The binder covered a surface of the DUF6883 domain-containing protein from Opitutae where a short helical stretch and its lead-in loop met several strands and the C-terminal tail. It was a nanobody, numbered here sequentially along its chain. Nothing was assayed: all structures and binding effects were model predictions.

Target sequence: MELPSKENCYVDERKVTDYLLNTSQMPAAAKARFFISCGFTLDEWPELARALKAHGQTQCVVGTTESAYGAKYEIEGPLKCPDSRSPVVRSVWQIDKDELAPRLITAYPVLK

Starting nanobody: EVQLVESGGGLVQAGGSLRLFCAASGFTVSDYDMAWLRQAPGKRREWVALINRLGEADYADSVKDRFTISRDNAKNTVSLQMNSLKPEDTAIYFCARIEFDEVDLWGQGTQVTVSS

Computed backbone of the complex, before any changes:
């Protein structure tokens, strides 16, 4: 199973710069430390955005959650990182009600 | 039934210590990020401490070095050790389960009152 409308998935700049690469903000601080440890940087934030977009487009759906506000899709698989590692990451995408394009909600490493 | 139940709150003098407990039922705490938040009268709820599913802890600057979050997987509990308490720590403390970086389950809260 794959992310619906995966070709149109997008990663908002602020999700990356203010959240996933921001080590000062709970609840995401530990996630930010993880991505930084893999070689992602705030100065080159589009690199993380592209990696997560590719992750959403190429990896498998492992869970779904539906609500009145739309559907959430959990995508799990290796993430290509600047330090040449490919750790297993779960990215979470939401298709809002009345929208077609999945937007990134969050991402984090998964224990093997 | 999935729920969180806090305990250990009470009245303590400034400089004192208190340990809060959060018992989870219906799910395993180590499968989730778990947190403590607090709400003082007239203020919004604020993050106090978080322990992620890898066991890493994060703290608000105002409580860093005074509070310690921990998890006991055998008892399926999360706790918050609060040392060197100040009157500004007075609040209702909530245990929370985090999913997708949002609170998806709240406890009922336990009152902590620090007297000067």
């Amino acid at each position: 199973m794959e992310l619906p409308s995966k070709e149109n998935c997008y990663v908002d700049e602020r999700k990356v710069t203010d959240y996933l690469l921001n080590t000062s903000q709970m609840p995401a601080a530990a996630k930010a430390r993880f991505f930084i440890s893999c070689g992602f940087t705030l100065d080159e934030w589009p690199e993380l955005a592209r990696a997560l977009k590719a992750h959403g487009q190429t990896q498998c759906v492992v869970g779904t959650t539906e609500s009145a506000y739309g559907a959430k899709y959990e995508i799990e698989g290796p993430l290509k990182c600047p330090d040449s590692r490919s750790p297993v990451v779960r990215s979470v995408w939401q298709i809002d009600k009345d929208e077609l394009a999945p937007r990134l909600i969050t991402a984090y490493p998964v224990l093997k | 039934e999935v729920q969180l139940v806090e305990s250990g709150g009470g009245l303590v003098q400034a400089g004192g210590s208190l340990r809060l407990f959060c018992a989870a039922s219906g799910f395993t705490v180590s499968d989730y990020d778990m947190a403590w938040l607090r709400q003082a009268p007239g203020k919004r709820r604020e993050w106090v401490a978080l322990i992620n599913r890898l066991g890493e802890a994060d703290y608000a600057d105002s409580v860093k070095d005074r509070f310690t979050i921990s998890r006991d997987n055998a008892k399926n509990t999360v706790s918050l050790q609060m040392n060197s308490l100040k009157p500004e720590d007075t609040a209702i403390y909530f245990c929370a389960r985090i999913e997708f970086d949002e609170v998806d389950l709240w406890g009922q809260g336990t009152q902590v009152t620090v007297s000067s």

Initially, framework W47 and CDR2 L50 rested on the target's M26/P27 loop, while R53, L54 and D58 reached target Y108, L111 and R33, respectively. In CDR3, F100 lay against target K72, E74 and V92, and D101 formed a salt bridge with target K31. Every mutation below was in the binder.

As a result of N52->D + D58->S + I98->V in round 1, predicted affinity rose. S58 replaced the salt bridge to target R33 with a hydrogen bond and gave up contact with target M26. The binder's A57 backbone also bonded to R33, and L54 reached target P109. Position 52 still only grazed target A30, and 98 had no steady contact. No single mutation could be credited, and all three entered the working design.

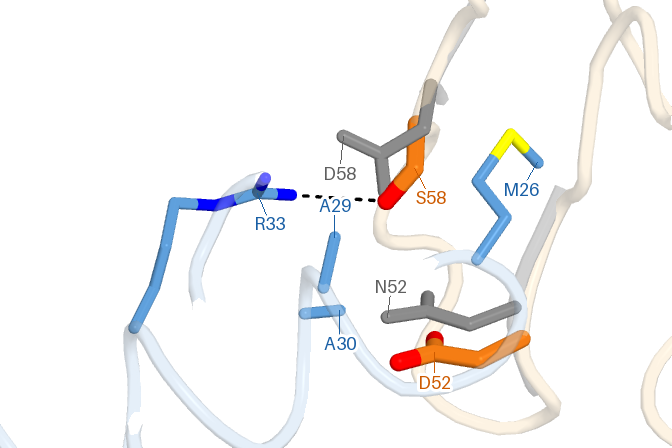
D58->S and N52->D near target M26, A30 and R33, with old side chains gray, new ones orange and target residues blue. In every panel, a dashed line is a polar contact in that particular model; the text counts only contacts that most of the models share.

The call for round 2, L50->Y + D52->E + F100->Y, was that predicted binding fell sharply. The model could not place this variant reliably. Larger side chains may have crowded target P27 or A30, but the cause was not isolated.

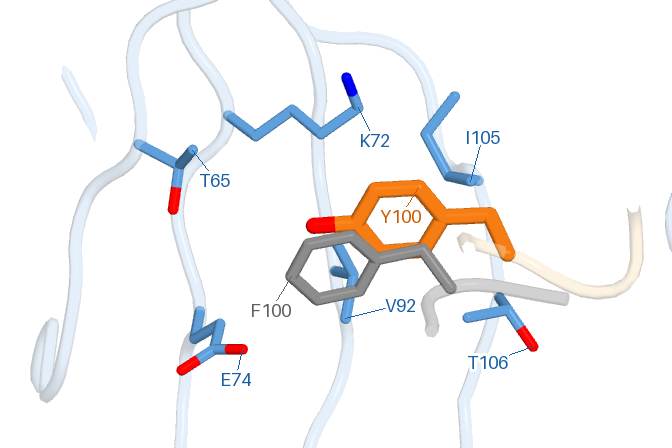
F100->Y beside target K72, E74 and V92.

Round 3 entered L54->Y, and relative to the working design, predicted binding deteriorated badly. Leucine had nestled against target P109 and L111, whereas tyrosine yielded no dependable complex. The tail perhaps could not accommodate a long, rigid ring.

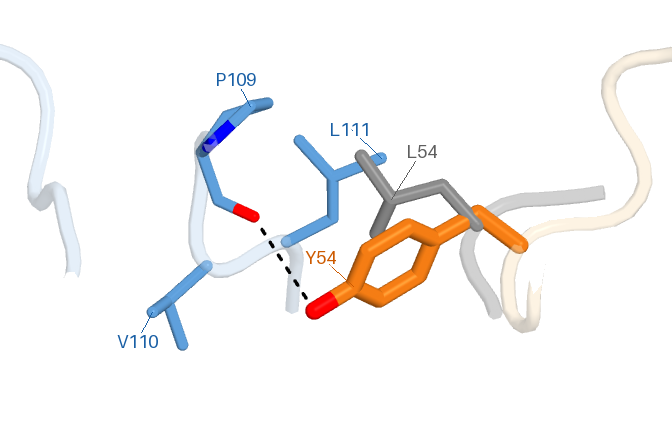
L54->Y beside target P109, V110 and L111.

The D101->N variant of round 4 was predicted to bind far worse, with no trustworthy placement. Aspartate had paired with target K31 and hydrogen-bonded to target Y19 and T106. Asparagine is similar in size but neutral, which suggested that the charge mattered.

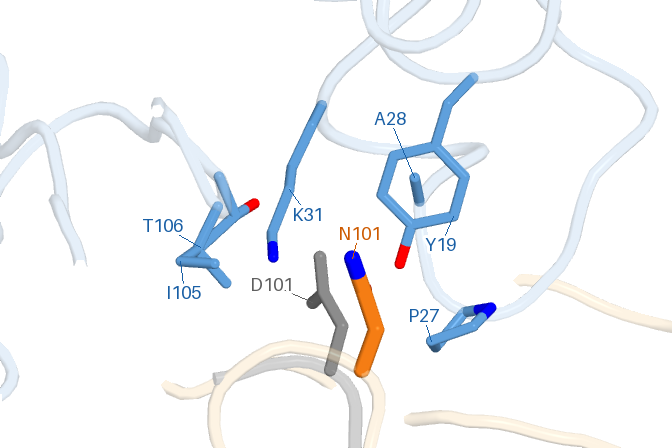
D101->N, laid onto the earlier design's pose, near target Y19, K31 and T106.

In round 5, the S58->L variant's predicted affinity decreased steeply, and its position on the target became uncertain. Leucine could not reproduce serine's hydrogen bond to target R33, and its branched bulk may have fitted poorly there.

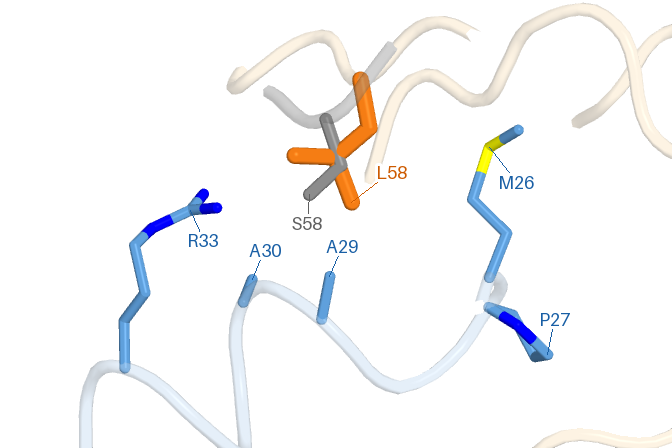
S58->L near target M26, P27 and R33.

All told, round 6's D33->G variant was predicted to bind much more weakly. The binder's D33, in CDR1, had only brushed target K31, too little contact to explain why no reliable complex emerged. It may have supported the loop's shape or offered favorable charge nearby.

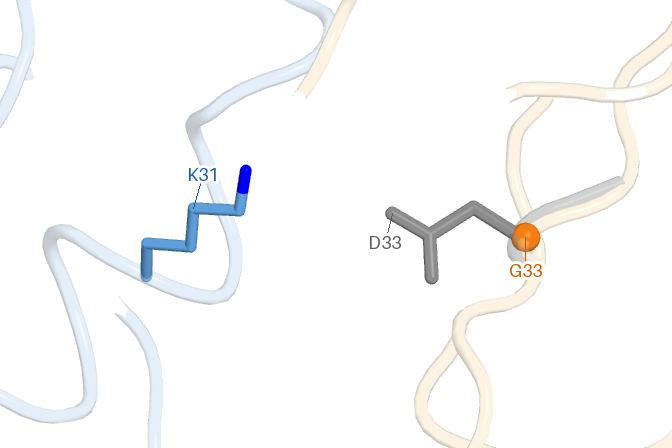
D33->G, laid onto the earlier design's pose, near target K31.

With D101->I in round 7, much of the predicted affinity was lost. The model again found no convincing arrangement. Isoleucine could neither pair with target K31 nor hydrogen-bond to target T106, so hydrophobic bulk seemed no substitute for the carboxylate.

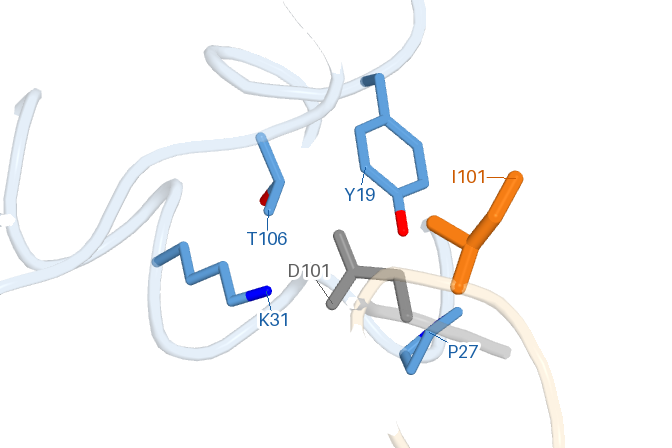
D101->I, laid onto the earlier design's pose, near target Y19, P27, K31 and T106.

For round 8, D31->E + A57->I + Y59->I + F100->Y, the call was that predicted binding went up. Y100 stayed against target K72 and V92, and its hydroxyl allowed a hydrogen bond to target E74. That was a plausible contributor, though never tested alone. Contacts at binder positions 31, 57 and 59 were unchanged, while S58 settled against target M26 and D101 lost touch with target Y19. All four mutations were carried forward.

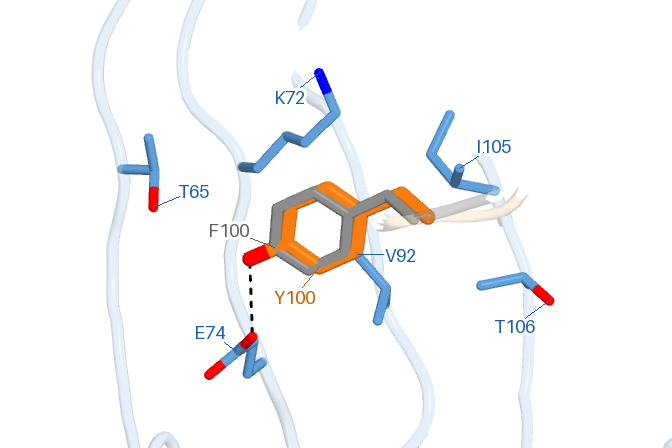
F100->Y among target K72, E74, V92 and T106.

Round 9 entered E99->L, and predicted binding improved over the working design. This CDR3 glutamate had sat close to the like-charged target E74. Leucine made no steady contact, so the gain probably came from relieving repulsion. D101 also came to rest against target Y19 and K31. The mutation was kept.

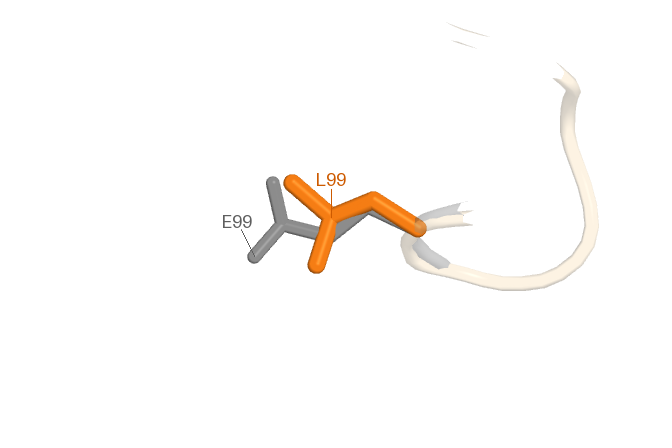
E99->L, with no target residue close enough to be drawn.

Round 10's D52->T + R53->F + L54->Q + Y100->H variant was predicted to bind far worse. In the working design, R53 now hydrogen-bonded to target Y108, and L54 lay along target P109 through K112. F53 lost that bond, and Q54 traded the broad contact for a hydrogen bond to the P109 backbone. H100 still bonded to target E74 but left K72, which paired with binder E102. The new polar links evidently did not cover the losses.

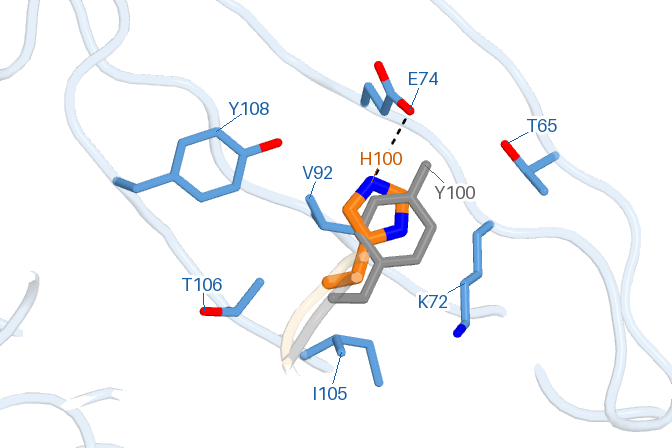
Y100->H near target K72, E74, V92 and Y108.

In round 11, the D33->P variant's predicted affinity dropped greatly. Proline lost the faint contact with target K31, and binder D101 no longer lay snugly against that lysine. Together with the glycine result, this suggested that D33 helped organize the K31 site, through either charge or backbone shape.

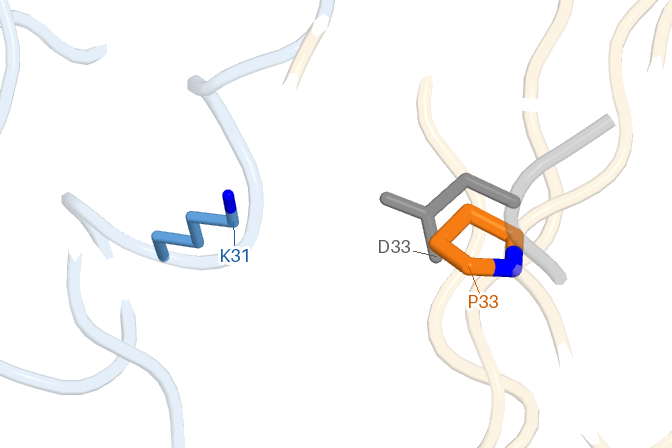
D33->P near target K31.

Overall, round 12's R53->M + E56->I + I59->Y + L99->K variant was expected to bind much more weakly. M53 scarcely reached target Y108, and the I57 backbone lost its bond to target R33. I56 gained contact with target A30 and binder D33 paired with target K31, apparently without compensating. K99 only skimmed target E74, forming no salt bridge despite its opposite charge.

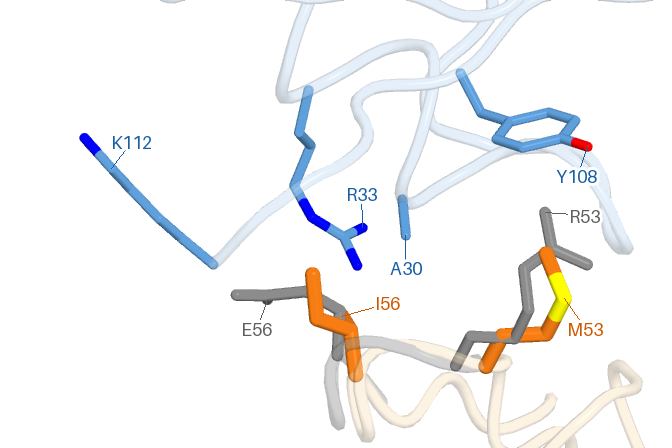
E56->I and R53->M near target A30, R33, Y108 and K112.

As a result of L50->N in round 13, predicted affinity declined. Leucine had covered target P27, whereas the shorter, polar asparagine merely grazed M26 and P27. Lost nonpolar contact was the likely cost, and binder R53 also came near the like-charged target R90.

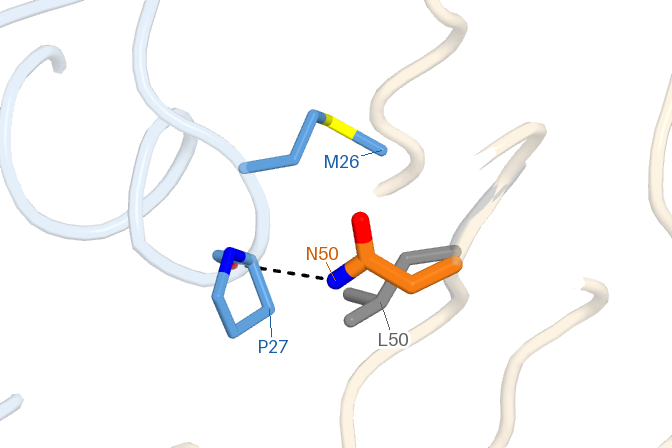
L50->N beside target M26 and P27.

The call on D52->E + I59->N + Y100->P in round 14 was that predicted binding was far down, with no credible complex. Proline removed the ring that had lain against target K72, E74 and V92 and could have distorted CDR3, although the other mutations may have shared the blame.

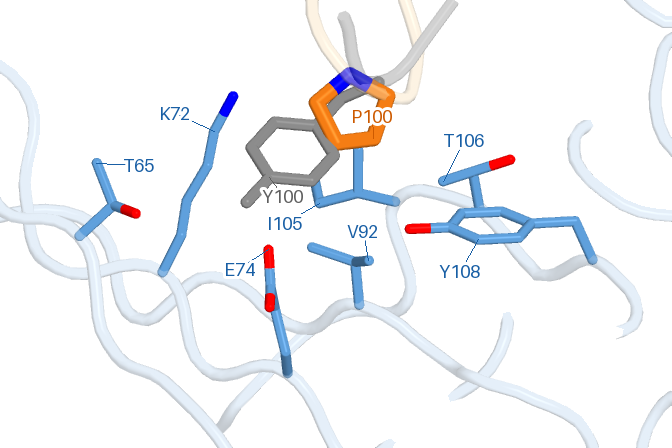
Y100->P near target K72, E74 and V92.

Round 15 entered I57->Y + I59->M + D101->T, and predicted binding deteriorated severely against the working design. The variant could not be placed with certainty. Threonine removed the charge facing target K31, consistent with the earlier losses at 101, though it was not isolated here.

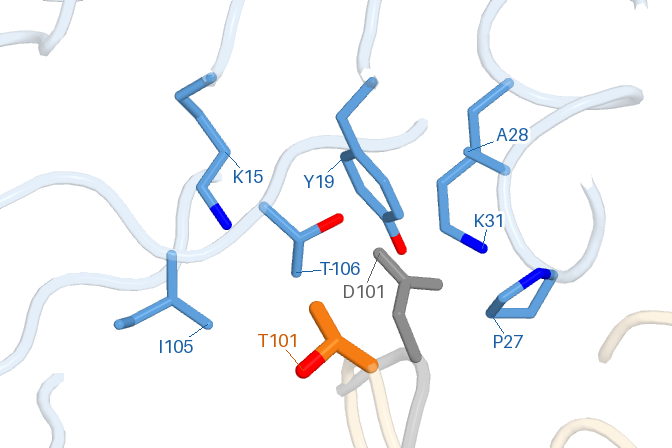
D101->T near target Y19, K31 and T106.

In round 16, R53->M + S58->D + Y100->H was predicted to bind far worse. D58 restored the salt bridge to target R33, H100 hydrogen-bonded to target E74 and Y108, and binder D33 and E102 gained salt bridges. Against that, M53 lost its hydrogen bond to Y108 and H100 left target K72. The contacts alone did not explain so large a fall.

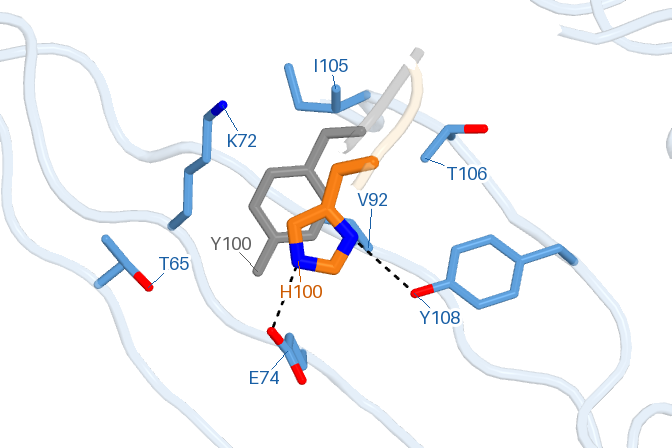
Y100->H among target K72, E74, V92 and Y108.

Round 17's L50->D + D52->K + L54->D variant showed a steep decrease in predicted affinity and had no dependable placement. It put carboxylates where leucines had covered target P27 and the tail, and reversed the charge near target A30. Any of these could have been costly.

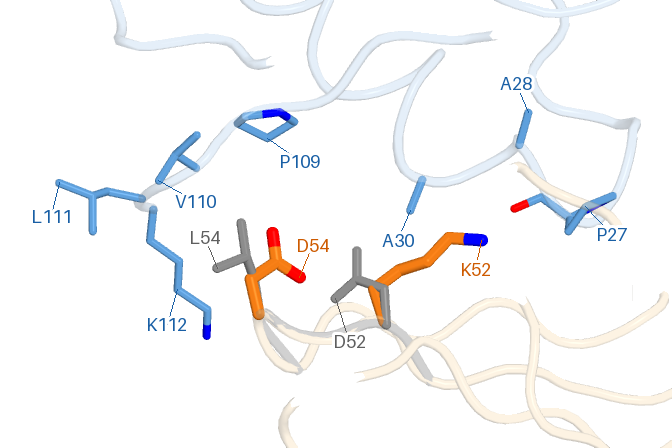
L54->D and D52->K, laid onto the earlier design's pose, near target A30, P109 and L111.

All told, the I57->D variant of round 18 was predicted to bind more weakly. The backbone bond to target R33 survived, but binder D101 lost contact with target Y19. The effect seemed indirect, perhaps a change in how CDR2 was supported.

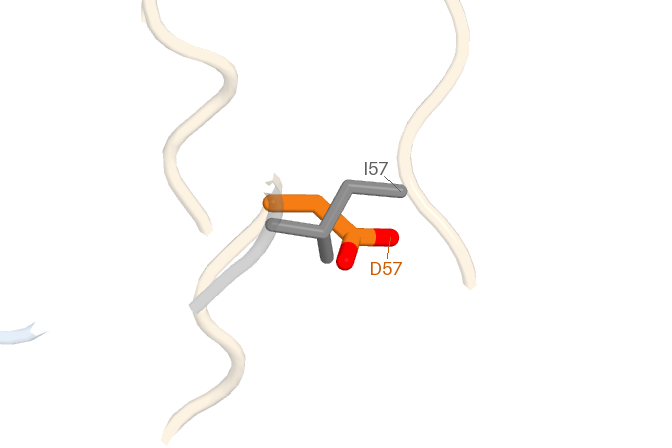
I57->D, with no target residue close enough to be drawn.

With D52->W + R53->Y + S58->A + I59->V in round 19, predicted affinity fell heavily. W52 spread across target A30, K31 and P109, and Y53 bonded to the P109 backbone. However, the hydrogen bonds from 53 to target Y108 and from 58 to target R33 vanished, and the added surface apparently did not repay them.

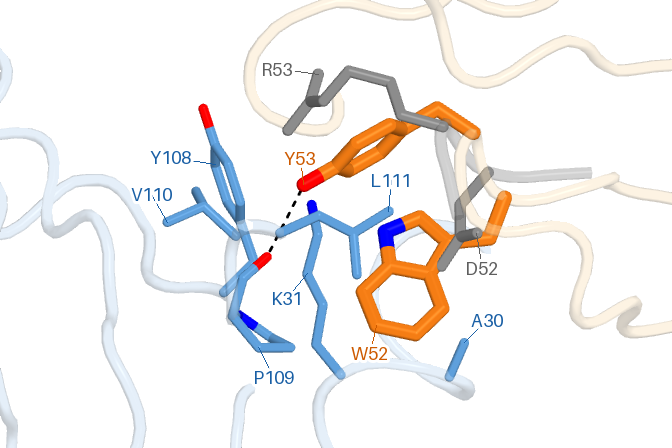
R53->Y and D52->W near target A30, K31, Y108 and P109.

The best design was the one from round 9, carrying D31->E + N52->D + A57->I + D58->S + Y59->I + I98->V + E99->L + F100->Y. It was predicted to bind far better than the start, with a confidently modelled interface.

Final nanobody: EVQLVESGGGLVQAGGSLRLFCAASGFTVSEYDMAWLRQAPGKRREWVALIDRLGEISIADSVKDRFTISRDNAKNTVSLQMNSLKPEDTAIYFCARVLYDEVDLWGQGTQVTVSS

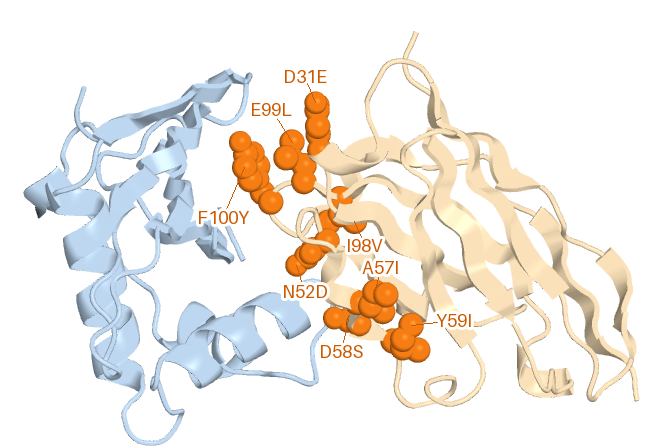
The final complex, with the target pale blue, the binder pale orange and side chains that differ from the start as orange spheres.

The predictions favored aspartate at binder position 101, facing target K31 and T106, with the binder's D33 retained nearby. They favored leucine at 50, joining W47 on the target's M26/P27 loop, and leucine at 54 along the tail. Target R33 was best served by a small hydrogen-bonding serine at 58 and the backbone of I57, and target E74 by an uncharged neighbor at 99. Arginine at 53 against target Y108 and tyrosine at 100 against target K72, E74 and V92 also looked preferable, though that evidence came only from combined mutations.

The predictions disfavored removing the charge at 101, placing glycine or proline at 33, putting an acid at 57 or 99, enlarging 54 to tyrosine or 58 to leucine, and making 50 polar. Extra salt bridges or bulk did not rescue variants that gave up established contacts.